The starting design was an 80-residue helical minibinder, modelled with its third helix lying against a bacterial amino acid racemase.

Target sequence: MKIIGLLGGTSWPSTPLYYTYLNEMVAQKMGGHHSARIILYSIDYHPIKSRYTQEGGWDEIPDLLGEELKTLDRMGPDCILICNNTLHKAYDLLADKGLPLGAHVVHLVVATAREAQARGYKRLLLMGTKFTMEDGFFVNRLKFFGMNVDVPSEEDRHNIQKMQTEISAGRTDPSFKDRFKTMLSRYEGYDGLVLGCTELPLVITEAETSIPIINTIHAQCAEAIKHAFSSGPIRGVVQ

Starting binder: FERIVKEHMEAIDLERLARKVYDPVQLRIIENGIYDEGFRFWRKLKREAGGALSDEDNAALFEHIRQAVLAQIARLEELV

This is the structural model for those sequences.
């Protein structure tokens, strides 16, 4: 069983979900007291987070992420998960410049696309933060993998962001499930619903939609488990 | 687009590639790397075009991906 590196703390409330999923998957696969081999590097998020809203801050975020990735990579994990959806945009910018890592980065969007392919899905609906739905970093990569990807209407994206903000603050209104159920009833003809944040699965389940759900974090963790149980080396494989 | 990448790998003898990369996870990593290379080039073309890609841009993209596939096969054949 190979070692999985988690770059976490980004933000910290979502990072335990990765630890939970990975250990549940290993326990299911091996039984007994088997657990995942994990290096968790939990960073101070503030330097990165504060730059999201600064003018020119996105010019600096990739380099800040790159230093933290190099620090984790020096600890010798076989693969790395970035425990943050938005930071995958920053990782893509780093990869454009040729960031030398020994570990394989298990890209959340790639893992999502591979899960959709494995299910035979072609037409996807993406929900997440407004940034995830509108920036293009997620949608464009899914399209590149051959998916037909839509986001909700502008009005619906606004309302999704409002509810996501309340959920992330611990203020989940009981009515949110019914509001998502009503909203999702207006979206027909999709093979899969991609939930691109940690908050939406709390209020969007099979009870709220007939569209099959892809949980992006679960897909990323499942991909990492495949890496951890590979028979050959994965560290240093040319990407 | 993905179908074209898959077809190039099949046309270049995926069985020969698979015999050099016996671990399915390593093959998956190599395939993802080819997709990443294509995606990086596609983003470059989109920035330069400022919108939809021309037929010439699409041909350049497909050729770039084809060369990425061939480069991986050549690298793996040297390891034998």

Every structure and binding outcome here came from computation, not experiment.

At one end of that helix, binder V25, Q26, I29 and I30 nestled against the target's C-terminal region. Along it, binder R28, E31, D36 and R43 formed salt bridges with target E223, R114, R141 and D96, respectively. Binder F1, Y35, F39 and W42 gathered around an aromatic patch, target F144 and F145. This design served as the first lead.

R28Q+F39Y+I65N seemed to make little difference to predicted binding. Binder R28 had paired with target E223 while sitting near the like charges of target R114 and K226; glutamine gave up attraction and repulsion alike. Binder Y39 kept phenylalanine's packing partners, and N65 lost isoleucine's glancing contact with target F144. The starting design remained the current lead.

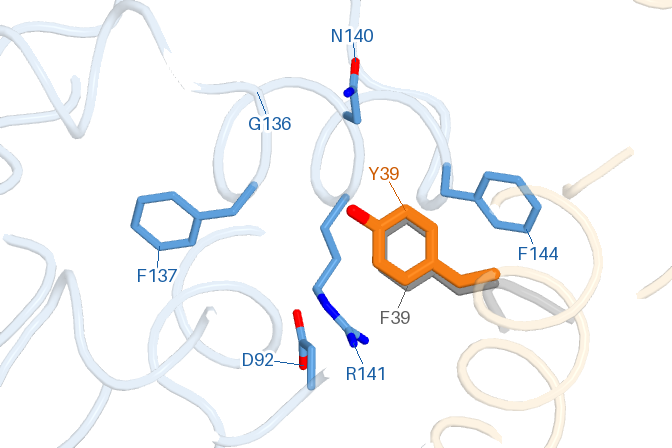
F39Y is shown with the old side chain gray, the new one orange and target residues, including N140, R141 and F144, blue. The close-ups each come from a single predicted structure, whose polar contacts are dashed; only those that persist from model to model count as bonds in the text.

In the F1Y+N58S+I65N variant, predicted recognition of the target was far poorer than in the current lead. Binder F1 had rested on target F144, I65 had grazed it, and N58 had no lasting partner. The variant could not be placed reliably, so there were no new contacts to explain the drop.

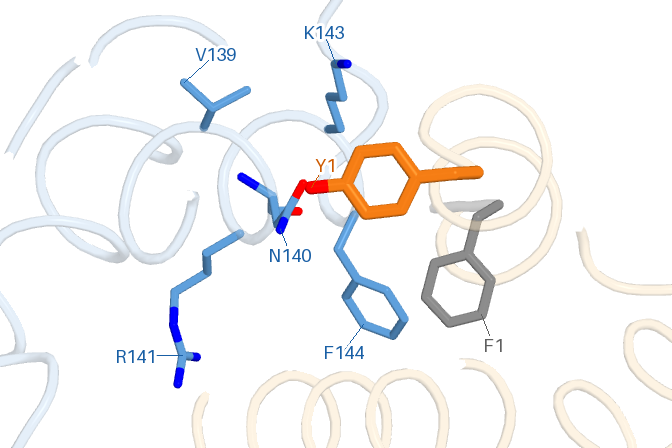
F1Y is shown near target K143 and F144, with the variant laid onto the earlier design's pose.

The F39L+R43M variant's modelled grip was far looser than before. Leucine removed the binder ring that had covered target N140, R141 and F144, while methionine removed the charge paired with target D96. Either loss could have mattered, and no trustworthy pose emerged to separate them.

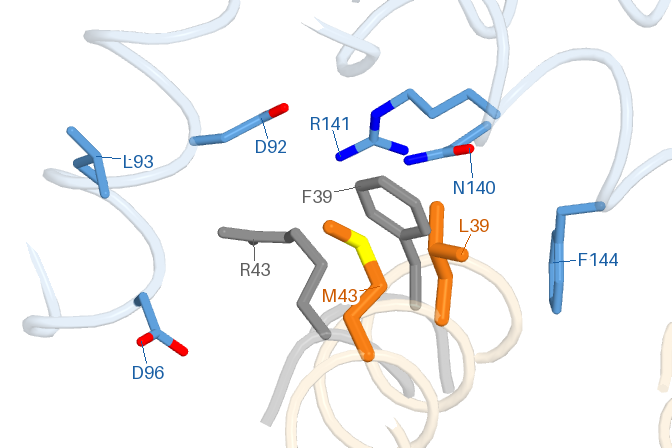
F39L and R43M are shown with target D96, N140, R141 and F144.

F1Y+G33A+D36A yielded a much weaker predicted binder, again without a dependable pose. Alanine could not keep binder D36's salt bridge to target R141, a plausible cost. However, the added hydroxyl at binder position 1 or methyl at position 33 might also have contributed.

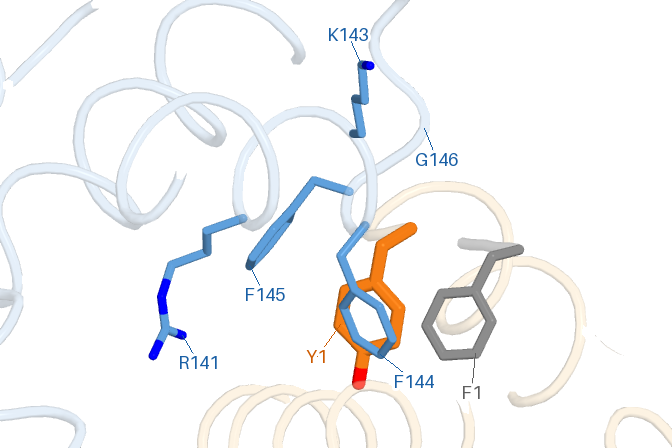
F1Y is shown beside target F144 and F145, with the variant superimposed on the earlier design's pose.

With R28Q+F39Y, predicted affinity improved, and this variant became the current lead. Binder Q28 lay against target R114, and Y39 against target R141 and F144. Removing a positive charge near target R114 and K226 may have outweighed the lost salt bridge, though neither substitution was tried alone. The first variant differed only by I65N, which evidently cancelled the gain in that setting.

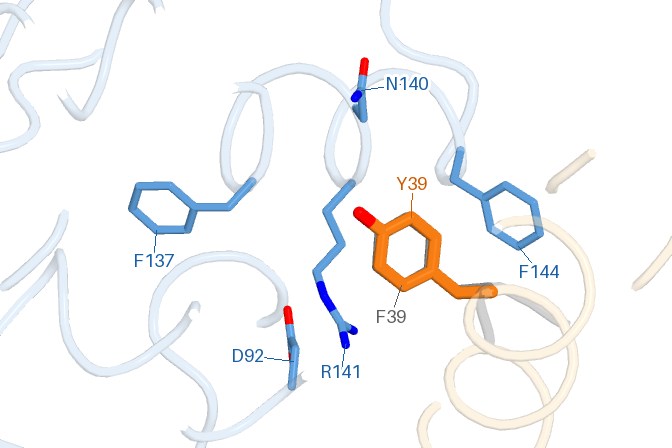
F39Y is shown among target D92, F137, N140, R141 and F144.

D36A+I65N seemed to hurt predicted binding. Binder D36's salt bridge to target R141 dwindled to a faint touch from alanine, and binder D23 lost its hydrogen bonding to target S231. Binder position 65 had no stable contact before or after. The missing carboxylate was a likely cause, but I65N had already shown a cost in this background.

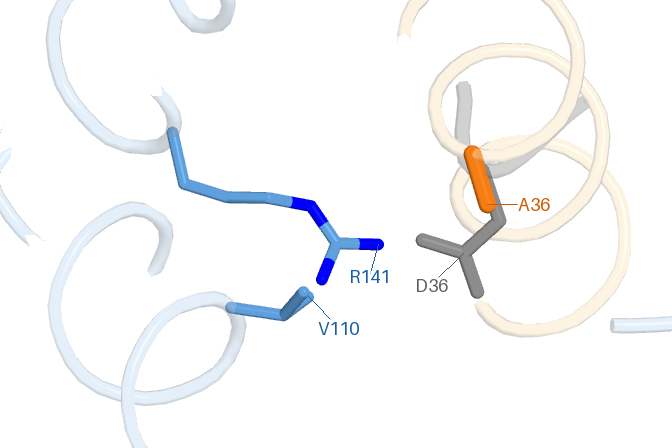
D36A is shown with target V110 and R141.

In the D36E+R43N variant, computed recognition was far poorer than in the current lead, and the binder's placement was uncertain. Glutamate kept the charge facing target R141 but lengthened its reach, while asparagine was short and neutral where arginine had paired with target D96. Salt bridges depend on distance as well as charge, so either could have suffered.

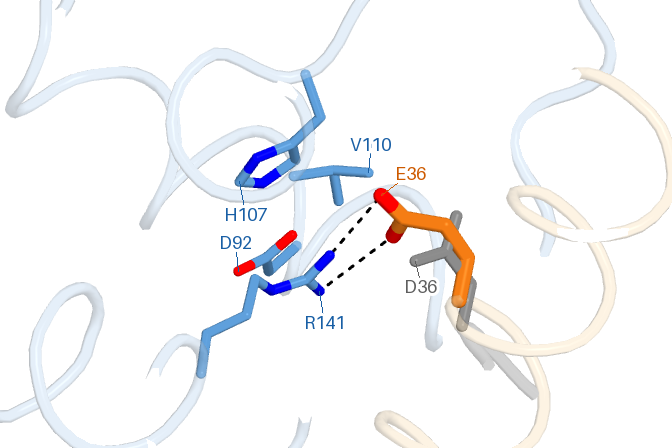
D36E is shown with target D92, H107, V110 and R141.

The F1Y+Q26N variant's predicted grip was much looser, with no reliable bound arrangement. Binder Q26 had hydrogen-bonded to target S230 and the backbone of target G232 and P233. Asparagine, one methylene shorter, may have fallen short of them, although every variant carrying F1Y had similarly lacked a clear pose.

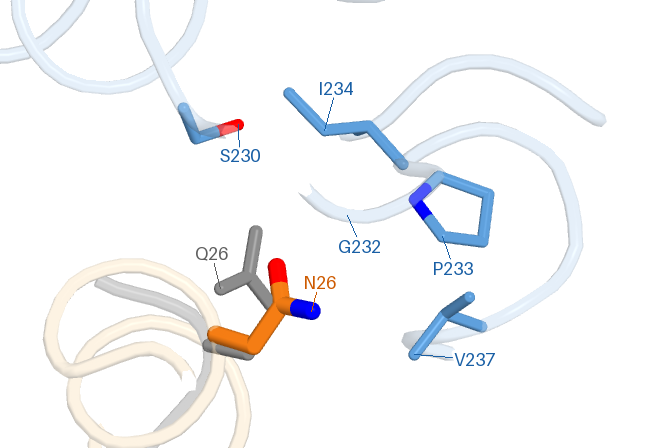
Q26N is shown beside target S230, G232, P233 and V237.

F41L+H64A+I65N yielded a far tighter predicted binder and became the current lead, carrying R28Q+F39Y along. Binder N65 now met target F144, while positions 41 and 64 stayed off the interface. Elsewhere, binder R16 gained a hydrogen bond to the backbone of target Q239, and binder K20 reached the backbone of target G236 and V237. Binder F1 and W42 left target F144.

Since I65N had not helped earlier, the combination may have altered how the binder's helices settled. The contacts could not assign credit, but they suggested that residues away from an interface can shape it.

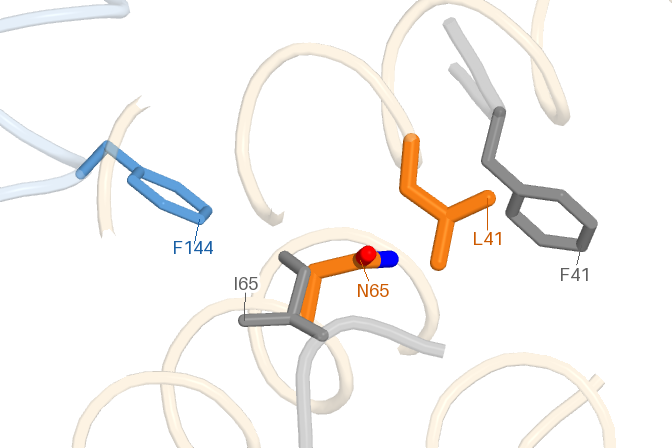
I65N and F41L are shown with target F144, with the old binder laid onto the new pose.

K20D+V25R+F62W appeared to hurt modelled binding badly. Binder D20 gained a salt bridge to target R235 but could not donate lysine's hydrogen bonds to the target backbone. Binder V25 had fitted against target K226, H227 and S230; arginine kept only K226 and approached the positive target K29. These changes probably outweighed any benefit from binder W62 spreading onto target N140.

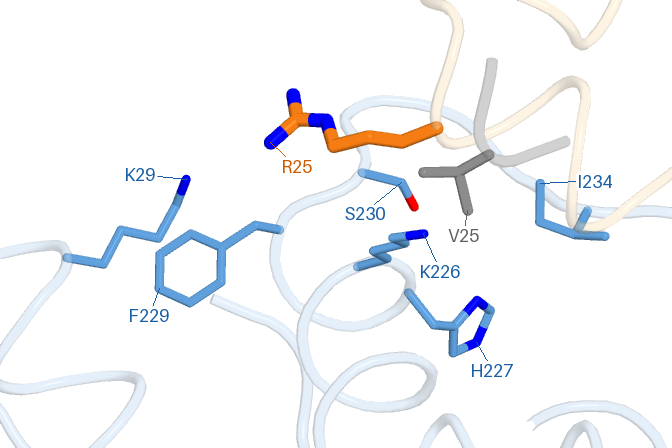
V25R is shown with target K29, K226, H227 and S230.

With Q28E+Y35V+R40I, predicted affinity fell far below that of the current lead. Binder Q28 had hydrogen-bonded to target E223; glutamate put a like charge there, despite pairing with target K226. A site lined with both charges may suit a neutral amide best. Binder V35 still met target F144 and F145, but I40 lost arginine's salt bridge to target D96, so the cost could have been shared.

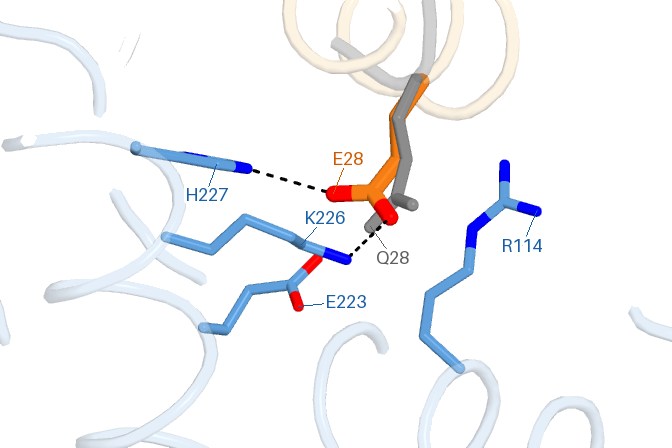
Q28E is shown among target R114, E223, K226 and H227.

R16I+V69M seemed to weaken predicted binding. Isoleucine could not reproduce binder R16's hydrogen bond to the backbone of target Q239, and binder K20 let go of that residue too. Binder M69 rested on target F144 as valine had, making the loosened target tail the likelier explanation.

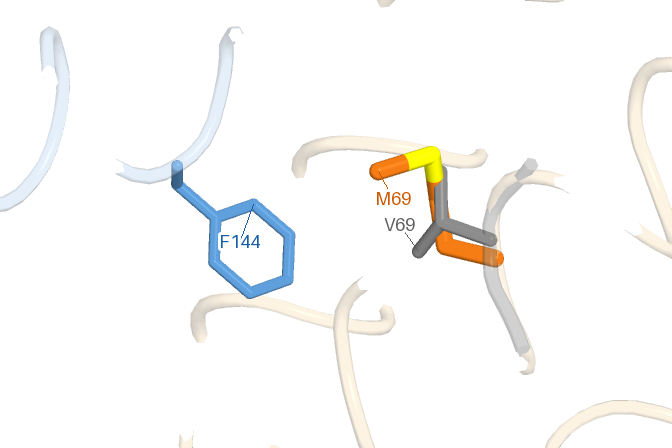
V69M is shown beside target F144.

In the R16H+Y35I variant, modelled recognition was poorer than in the current lead. Binder H16 still bonded to the backbone of target Q239, and I35 still touched target F144 and F145, so the direct contacts explained little. The cost may have been indirect: binder E31 and R40 lost their salt bridges to target R114 and D96, although binder R47 picked up the latter.

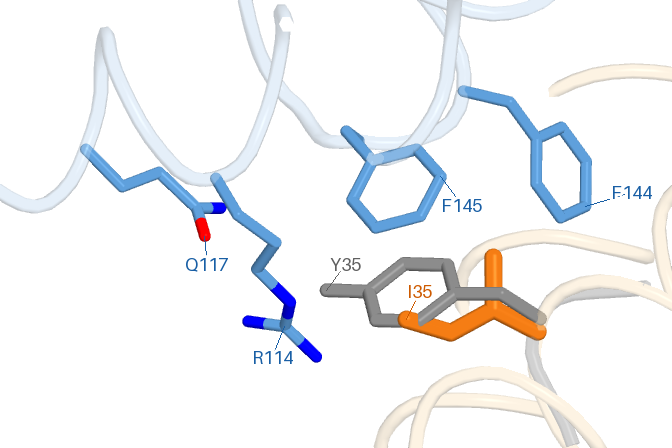
Y35I is shown with target R114, Q117, F144 and F145.

The R40A+R43K variant's computed grip was about as tight as before, and the current lead stayed. Alanine gave up binder R40's salt bridge to target D96, but binder K43 maintained its own, despite lying near target R141. This suggested that a positive charge at binder position 43 could satisfy the aspartate without help from position 40.

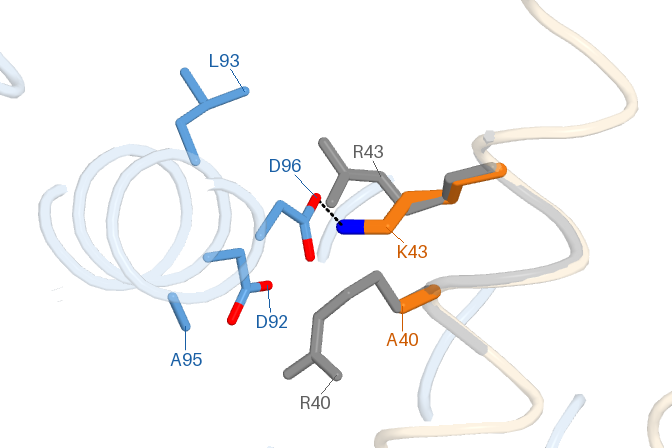
R43K and R40A are shown with target D92, L93, A95 and D96.

L17F+D36L+R43M yielded a far looser predicted binder. Hydrophobic side chains at binder positions 36 and 43 abolished their salt bridges to target R141 and D96. Binder F17 settled against target V238 and binder R47 reached target D96, but these gains apparently could not replace the original pairings.

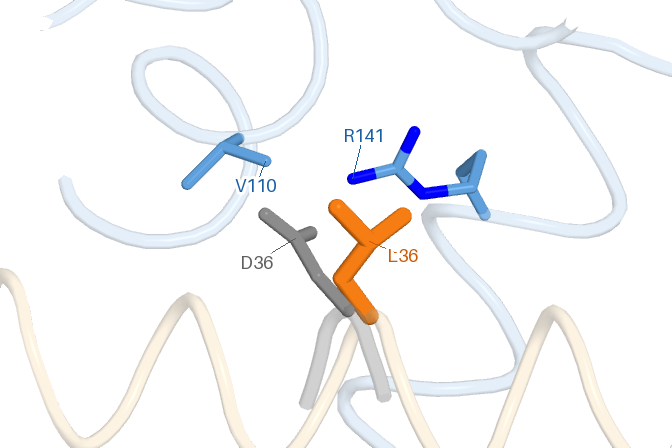
D36L is shown with target V110 and R141.

With Q26M+R40K+R43Y, expected affinity diminished. Binder M26 lay against target I234 and V237 but lacked glutamine's hydrogen bonds to the target loop. Binder K40 only brushed target A95 and D96, and Y43 skimmed target L93, leaving neither with a salt bridge. Lost polar contacts at either end of the helix could account for the decline.

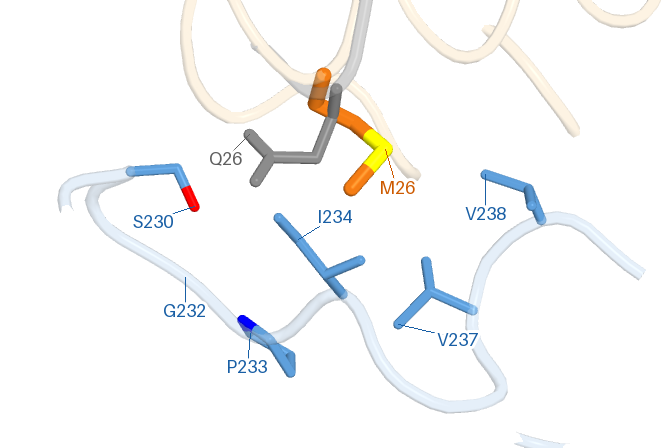
Q26M is shown beside target S230, G232, P233, I234 and V237.

N32M+R66L seemed to damage predicted binding severely. Methionine spread across target V110, R114 and F145 but surrendered binder N32's hydrogen bond to target R114. Leucine lost binder R66's contact with target F144, and binder R16 and K20 lost hydrogen bonds to the target tail. Broader hydrophobic contact at one position apparently did not compensate.

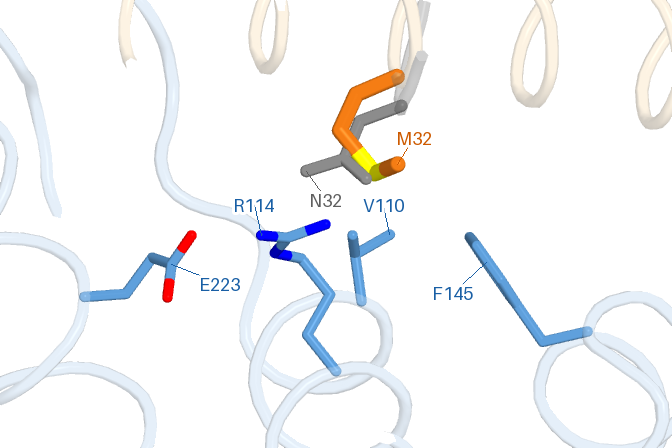
N32M is shown among target V110, R114, F145 and E223.

In the K20Y+N32Q+Y35V variant, predicted recognition was far poorer than in the current lead. Binder Y20 merely grazed target V237, where lysine had held the tail's backbone. The longer binder Q32 bonded to the backbone of target V105 instead of to target R114, and V35 kept target F145 but lost F144. Any of these could have contributed.

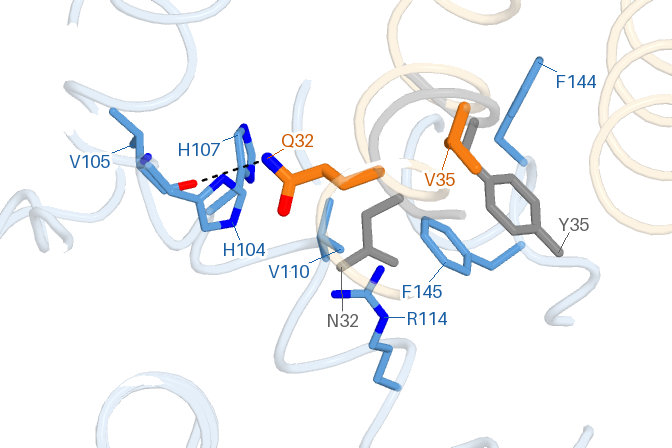
N32Q and Y35V are shown with target V105, V110, R114, F144 and F145.

The best design overall carried R28Q+F39Y+F41L+H64A+I65N. It had a confidently modelled interface and was predicted to bind far better than the start.

Final binder: FERIVKEHMEAIDLERLARKVYDPVQLQIIENGIYDEGYRLWRKLKREAGGALSDEDNAALFEANRQAVLAQIARLEELV

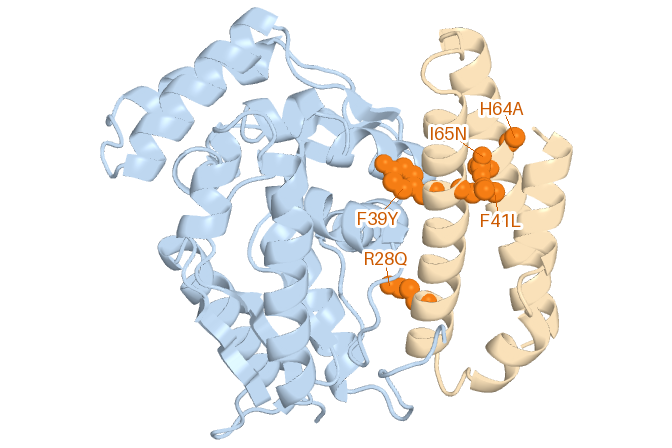
The final complex is shown with the target pale blue, the binder pale orange and the side chains that differ from the start as orange spheres.

Because substitutions came in groups, preferences at single positions remained inferences. Along the binder's third helix, the predictions favored matched polar partners: aspartate at 36 for target R141, arginine or lysine at 43 for target D96, E31 and N32 for target R114, and neutral glutamine at 28 near target E223. Binder R40 appeared dispensable while position 43 stayed positive.

At the target's C-terminal region, they favored compact hydrophobic packing from binder V25, I29 and I30, with long hydrogen-bond donors, binder R16, K20 and Q26, reaching the target backbone. Around target F144 and F145, they favored binder tyrosines at 35 and 39, supported by F62, N65, R66 and V69, with N65 appearing in an improved design only alongside L41 and A64. They argued against a charge at binder position 25, an acid at 28, tyrosine at 1, and changing the length of the polar side chains at 26, 32 and 36 or replacing them with hydrophobic ones.